How does a small protein grip a surface that offers so few polar handles? This site on phosphatidylglycerophosphatase A, from the Telluria group, is mostly helical and rich in aromatic rings, leucine and methionine, with only a scattering of arginine and histidine. The structures and outcomes below are computed by a structural model and remain unverified by measurement.

Target sequence, possibly one domain of the protein: MEFKLQLHRSLAVLSQRGLPRHRYEPPLFRLLWKIGIQVPPPHYMGFAKVAVCFGAWFSVFWGSLMWLLMWSRLGRGLADDALAATVAGACFGLLMAWFYERDRRKFSLPAWESFGRG

Starting binder, a 93-residue minibinder: QFEPPLKALKALLKAVEKALEEAEESEDDNEYEKKALKLVKKQLKIQIRQTEALEELAERSGSPGAERRLQRIFEVLQAINFIIIMMIIFLLP

The predicted pose of the binder on its target:
């Protein structure tokens, strides 16, 4: 109840400020909330946390697909595969963090903790 | 060989085309979904063309060094294309 109320309040502010729903409720976070992980929406996370969250997800997802579809049949070492996945994920994570930081500054969003009063 | 990733990309394109057709026939307000699917479809077509071109170059090359370079180029292009698709899904205005 506490987290769901806090989440509802935070999302209402994002909606009121005119942000598109898919941007403040991305599919990754909707899945995290569905399985019970209590993280704030990405707009209320700091730059580093956004970068790590999206970067790790991309590294695992894209890297797994590339291994299944191509790398496993080429006889490449897992170290080379992991490096490629990590670099790609870092690029994606930093880009996502940059965009959410931009939104955070543009809309002057309150702190995540402010929605927990009550 | 680039054949298994090419087959996967073509299957994904068919799935996106079917989803777009269903979205266009729907009476629901789904403008975001239609816009996103159209952009993903366009990006997948580019990705498929890139992969087909790399496969053709690999067949004409015949050298192990050239093949390794084409594999590197493929990896970079796939990462870029997939990043663009994810940006469409997550950040579309």
């Amino acid at each position: 109840m506490e987290f769901k109320l806090q989440l509802h309040r935070s999302l209402a502010v994002l909606s009121q400020r005119g942000l598109p729903r898919h941007r403040y409720e991305p599919p990754l976070f909707r899945l995290l909330w569905k399985i019970g992980i209590q993280v704030p929406p990405p707009h209320y996370m700091g730059f580093a946390k956004v970068a790590v969250c999206f970067g790790a997800w991309f590294s695992v997802f894209w890297g797994s697909l590339m291994w299944l579809l191509m790398w496993s049949r080429l006889g490449r070492g897992l170290a080379d595969d992991a490096l490629a996945a990590t670099v790609a994920g870092a690029c994606f994570g930093l880009l996502m963090a940059w965009f959410y930081e931009r939104d955070r500054r543009k809309f002057s969003l309150p702190a995540w903790e402010s929605f927990g009063r009550g | 060989q680039f054949e298994p990733p090419l087959k996967a990309l073509k299957a994904l394109l068919k799935a996106v085309e079917k989803a777009l057709e269903e979205a266009e026939e729907s009476e629901d307000d789904n403008e975001y979904e239609k816009k996103a699917l159209k952009l993903v479809k366009k990006q997948l077509k580019i990705q498929i063309r890139q992969t087909e071109a790399l496969e053709e170059l690999a067949e004409r090359s015949g050298s192990p060094g050239a093949e390794r370079r084409l594999q590197r180029i493929f990896e970079v292009l796939q990462a870029i294309n997939f990043i663009i698709i994810m940006m469409i899904i997550f950040l579309l205005p």

Each design alters the incumbent, the best binder so far, and is compared with it. Every substitution is in the binder.

## Design 1: positions 82 and 83

Do F to Y at position 82 and I to L at position 83 improve or worsen binding?

Prediction: They worsen it greatly.

In the incumbent's third helix, F82 rests against target F58, F61 and W62, and I83 against target F58 and F92. The variant has no reliable binding pose. A buried hydroxyl or shifted branch may fit poorly, but neither is tested alone.

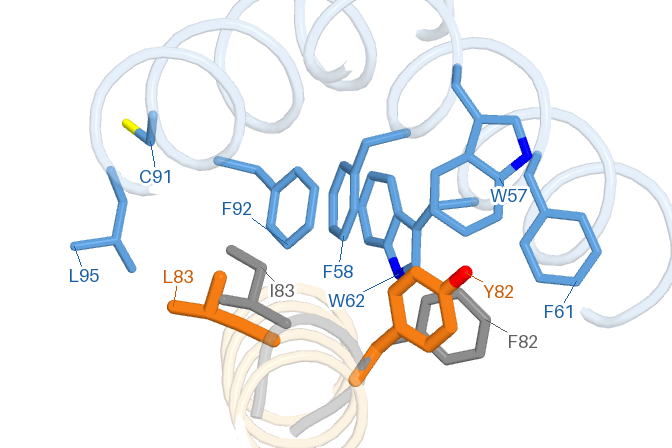
F to Y at position 82 and I to L at position 83 near target F58, F61, W62 and F92, with old side chains gray, new ones orange and target residues blue. These views use one predicted model apiece and draw its polar contacts as dashes; the description keeps to bonds found in a majority of the models.

## Design 2: positions 71 and 90

How do Q to E at position 71 and F to P at position 90 alter recognition of the target?

Prediction: Recognition is essentially unchanged, so the incumbent stays.

Binder position 71 touches target M70 and L74 either way. Binder F90 spans target P26, P27, F54, W57, F92 and M96, while proline keeps only M96. The contacts do not explain why this loss is tolerated.

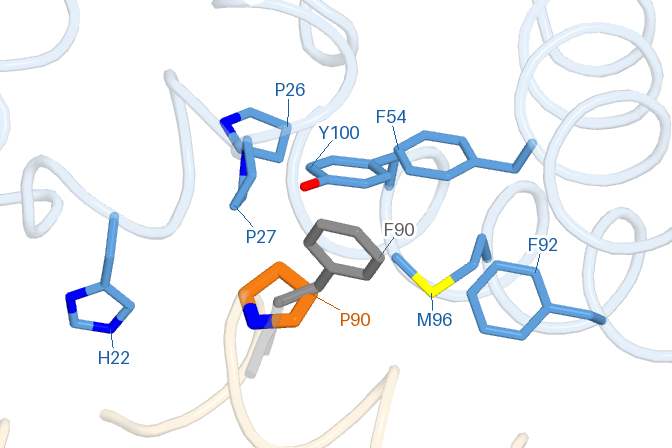
F to P at position 90, with target P26, F54, F92 and M96.

## Design 3: position 1

What is the expected effect of Q to W at position 1?

Prediction: It is expected to diminish binding.

The binder's terminal glutamine has no settled partner, whereas tryptophan reaches target M70 and L74. The added nonpolar contact looks suitable and leaves the decline unexplained.

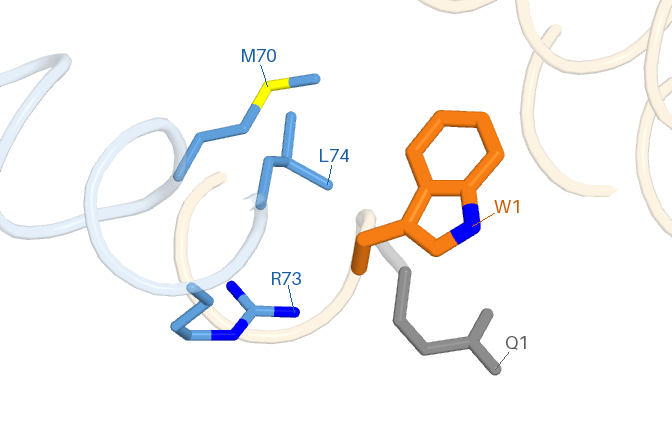
Q to W at position 1, with target M70, R73 and L74.

## Design 4: position 74

Does F to I at position 74 weaken binding?

Prediction: Yes, it does.

Binder F74, in the third helix, leans on target M70. With isoleucine, the model cannot place the binder with confidence. A flat ring may suit methionine better than a shorter, branched chain.

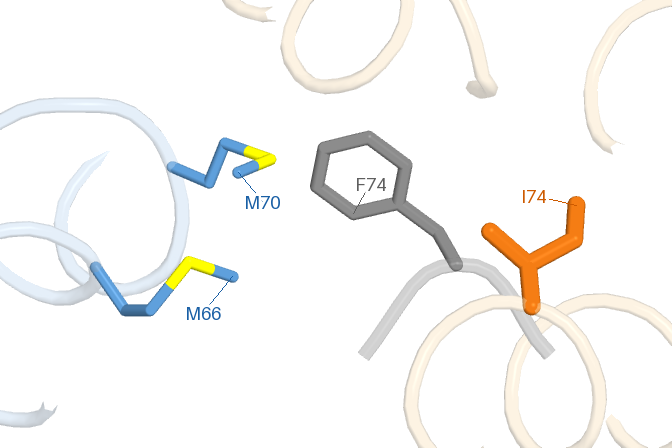
F to I at position 74, with target M66 and M70.

## Design 5: positions 2 and 87

Is there any binding benefit from F to Q at position 2 with M to D at position 87?

Prediction: None; the pair is a severe liability.

Binder F2 has no lasting target contact, but binder M87 lies against target F92 and F99. No dependable pose emerges for the variant. Burying a charge among rings is the likelier cause, though it is not isolated.

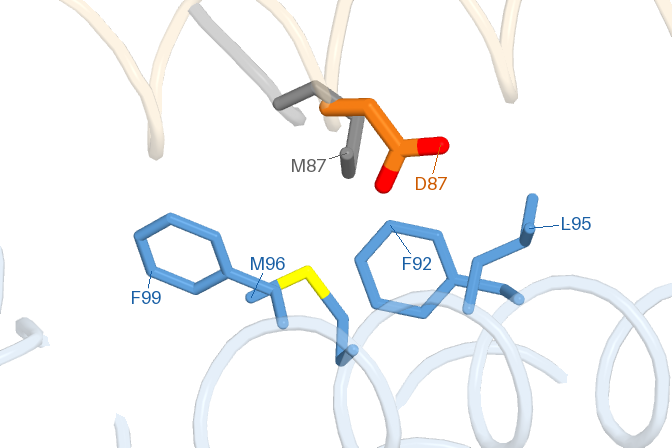
M to D at position 87, with target F92, L95, M96 and F99.

## Design 6: position 2

Compared with the incumbent, does F to I at position 2 improve binding?

Prediction: No, binding is on a par, and the incumbent stays.

Neither residue, at the start of the first helix, holds a steady contact with the target, which plausibly explains the indifference.

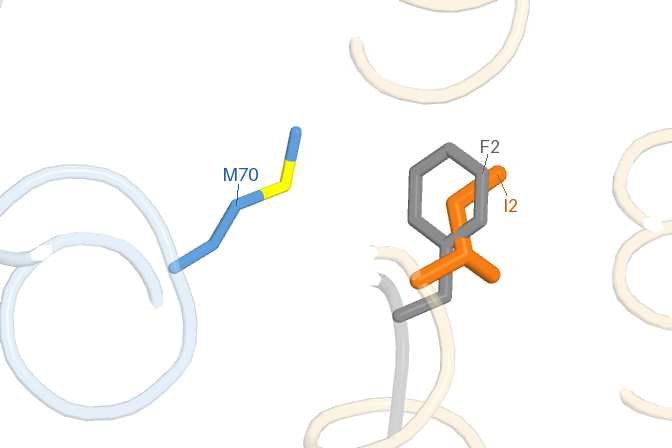
F to I at position 2, with target M70.

## Design 7: positions 5 and 89

Do P to L at position 5 and I to E at position 89 help or hurt binding?

Prediction: They hurt it.

Binder P5 only grazes target L69 and M70, and binder I89 grazes target H22. The variant's pose is uncertain. Such light contacts explain little; the binder's own fold may be disturbed.

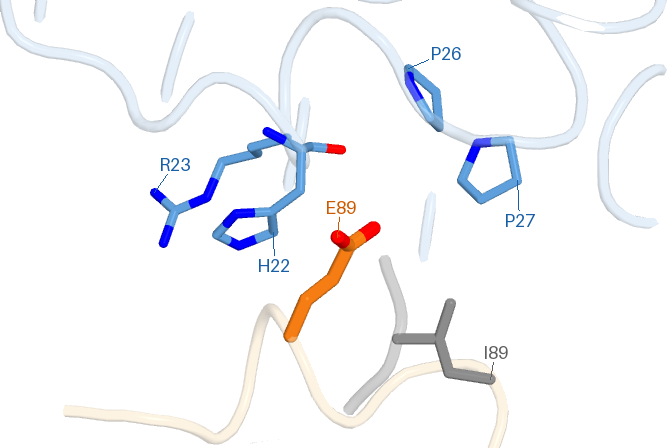
I to E at position 89, laid onto the earlier pose, with target H22, R23, P26 and P27.

## Design 8: positions 32 and 92

How do Y to R at position 32 and L to Q at position 92 affect recognition?

Prediction: Recognition improves, and both substitutions are carried forward.

In the binder's second helix, Y32 touches target H22; arginine instead meets target P20, despite nearing the like charge of target R23. In the binder's tail, Q92 rests on H22, where L92 makes a backbone hydrogen bond. Binder Q1 also gains a backbone hydrogen bond with target R73. Polar residues may suit this rim, but the credit cannot be divided.

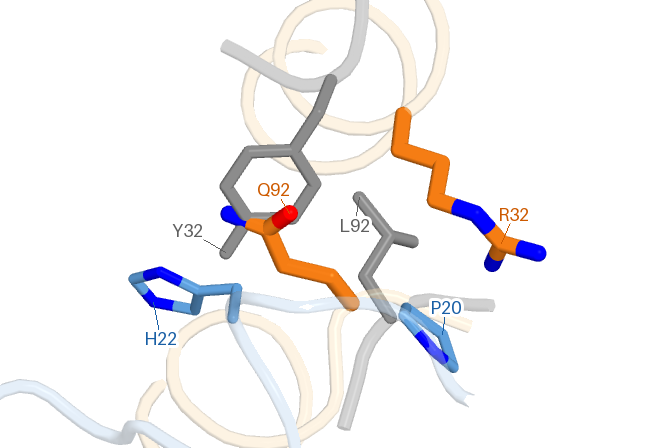
Y to R at position 32 and L to Q at position 92, with target P20 and H22.

## Design 9: positions 82 and 91

What effect is expected from F to W at position 82 with L to I at position 91?

Prediction: Enhanced binding; this design becomes the incumbent.

Binder F82 now touches target F58 and W62, and tryptophan adds target F61 and L65. Binder I91 keeps leucine's backbone hydrogen bond to target R23 and its contact with target M96 and F99, but leaves target Y100. Binder R32 and Q92 both gain hydrogen bonds to target H22. The larger ring may fill its patch better, though it is not tested separately.

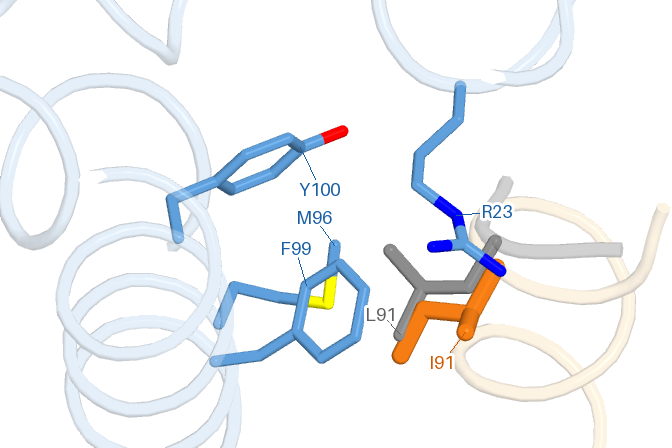
L to I at position 91, with target R23, M96, F99 and Y100.

## Design 10: position 93

Does P to L at position 93 weaken binding?

Prediction: Yes, it weakens it.

The binder's terminal proline brushes target P20, H22 and R23. Leucine finds no stable partner, and binder R32 loses its hydrogen bond to H22, which may account for the cost.

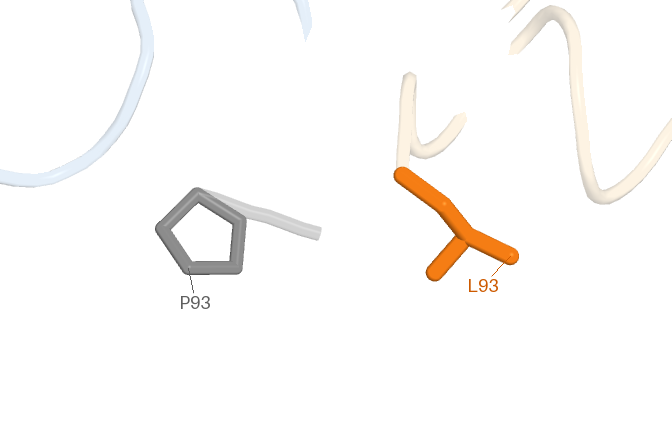
P to L at position 93, with the old binder laid onto the new pose and no target residue close enough to draw.

## Design 11: position 32

Does binding gain anything from R to A at position 32?

Prediction: No, it is a liability.

Binder R32 both lies against target H22 and hydrogen-bonds to it, while alanine does neither. This lone substitution suggests that the long polar side chain contributes.

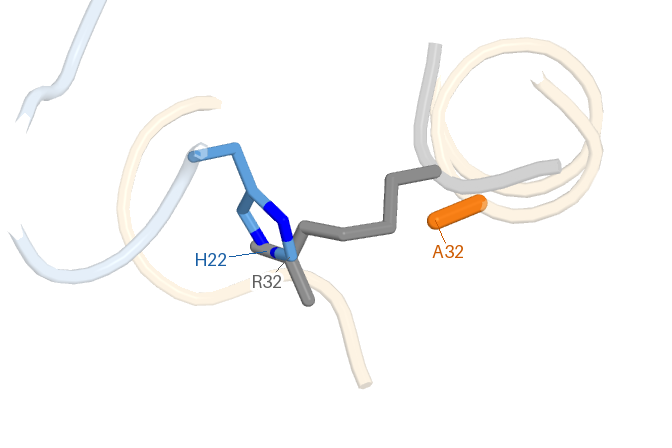
R to A at position 32, with target H22 and the old binder laid onto the new pose.

## Design 12: position 93

Does the version with P to K at position 93 bind better than the incumbent?

Prediction: No, about equally, so proline stays.

Lysine skims target H22 and R23 much as proline does. Unlike leucine, it leaves the hydrogen bond from binder R32 intact, perhaps the reason it is tolerated.

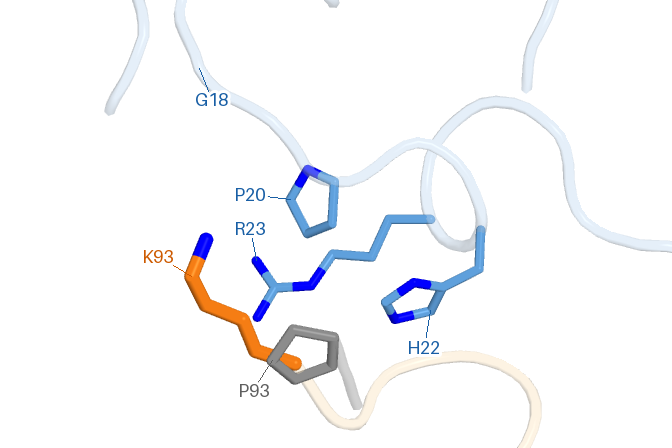
P to K at position 93, with target P20, H22 and R23.

## Design 13: positions 86 and 93

Do M to I at position 86 and P to Q at position 93 improve or worsen binding?

Prediction: They worsen it sharply.

Binder M86 nestles among target W57, F58, F61 and F92; isoleucine misses F61. Binder Q93 settles on target H22, while binder R32 loses H22 and binder W82 loses target W62. Flexible methionine may fit the rings better, but either substitution could be responsible.

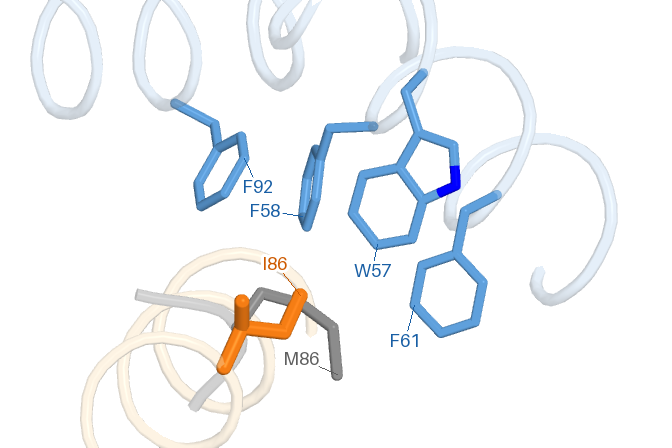
M to I at position 86, with target W57, F58, F61 and F92.

## Design 14: position 75

How does E to D at position 75 alter recognition?

Prediction: Recognition improves, and aspartate joins the incumbent.

In the third helix, both acids touch and hydrogen-bond to target W71 and form a salt bridge with target R76. Unchanged partners cannot explain the gain, though the shorter chain may give up less freedom on binding.

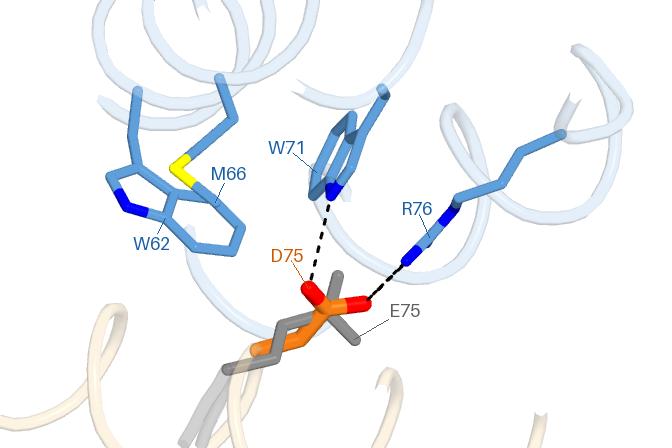
E to D at position 75, with target W62, M66, W71 and R76.

## Design 15: position 92

What should Q to G at position 92 do to binding?

Prediction: It is expected to diminish it.

The backbone hydrogen bond to target H22 survives. Farther away, contacts shift, with binder P5 leaving target R73 and binder L12 leaving target L69. Glycine may loosen the tail, but the link is unclear.

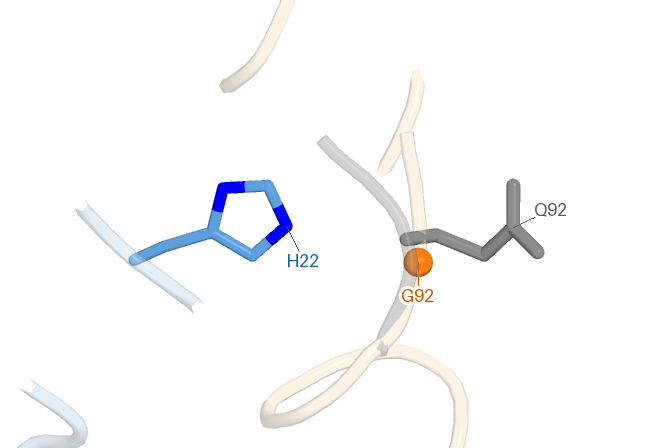
Q to G at position 92, with target H22.

## Design 16: positions 1 and 71

Do Q to P at position 1 and Q to V at position 71 weaken binding?

Prediction: Yes, they do.

Binder Q1 now rests on target L74, which proline only brushes; valine at position 71 meets L74 more fully than glutamine. Binder F2, P5 and L12 lose contact with target L74, R73 and L69 respectively, suggesting a less favorable seat for the first helix.

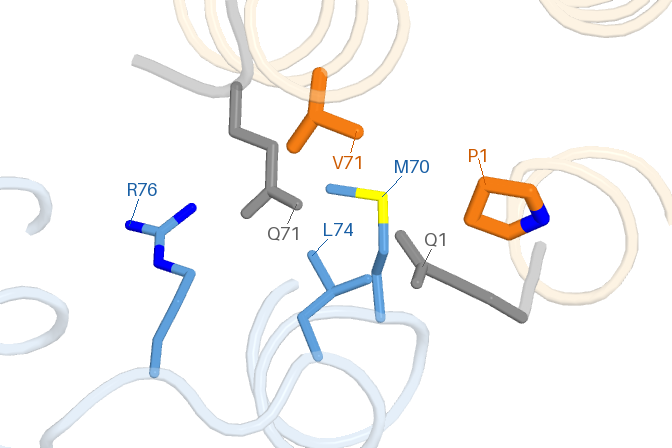
Q to P at position 1 and Q to V at position 71, with target M70, L74 and R76.

## Design 17: positions 4 and 12

Is there any benefit from P to V at position 4 with L to Q at position 12?

Prediction: None; binding suffers.

Valine keeps proline's contact with target R73 and adds target L74. Glutamine still meets target L69, probably a poorer match than leucine. Binder F2 and P5 lose contacts while binder A8 and L9 gain target M70, so the first helix may have shifted.

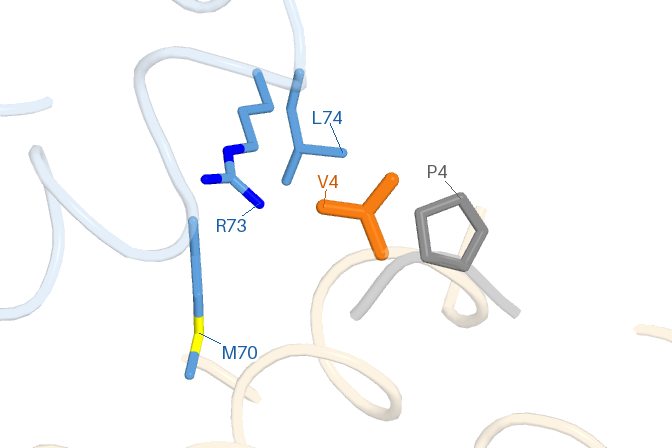
P to V at position 4, with target M70, R73 and L74 and the old binder laid onto the new pose.

## Design 18: positions 79 and 90

Against the incumbent, do A to I at position 79 and F to I at position 90 improve binding?

Prediction: No, binding is comparable, and neither is kept.

Binder I79 adds target A88 to alanine's contact with target W62. Binder I90 gives up target P26, F54, W57 and F92, keeps target M96 and gains a backbone hydrogen bond to target H22. Binder D75 loses target W71. Gains and losses may cancel.

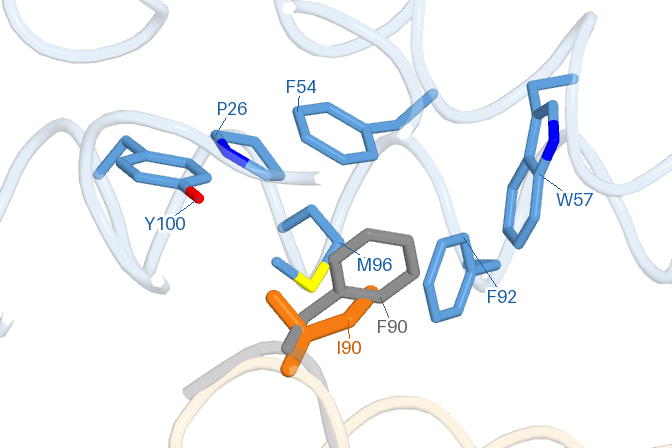
F to I at position 90, with target P26, F54, W57, F92 and M96.

## What the target favors

Design 14 is the best overall, predicted to bind far better than the start, with a confidently modelled interface. It carries Y to R at position 32, E to D at 75, F to W at 82, L to I at 91 and L to Q at 92.

Final binder: QFEPPLKALKALLKAVEKALEEAEESEDDNEREKKALKLVKKQLKIQIRQTEALEELAERSGSPGAERRLQRIFDVLQAINWIIIMMIIFIQP

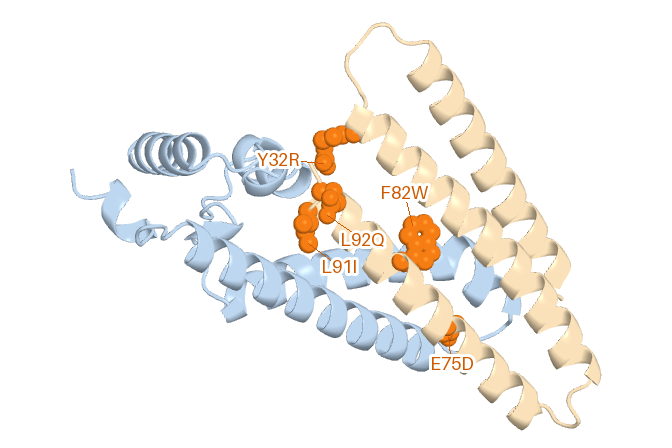
The final complex, with the target pale blue, the binder pale orange and side chains that differ from the start as orange spheres.

The predictions favor a nonpolar face on the binder's third helix: a large ring at 82, with I83, M86, M87 and I91, against target W57, F58, F61, W62, F92, M96 and F99. Binder F90 covers much ground, yet smaller residues are tolerated there in paired substitutions. Phenylalanine is preferred to isoleucine at binder position 74, and the first helix adds nonpolar contact around target L69 and L74.

At the edges, the predictions favor a short acid at binder position 75 for target W71 and R76, and binder R32 and Q92 for target H22. They disfavor tryptophan at binder position 1, alanine at 32, glycine at 92 and leucine at 93. On the evidence of paired substitutions only, they also caution against tyrosine at 82, leucine at 83, isoleucine at 86 and a charge at 87.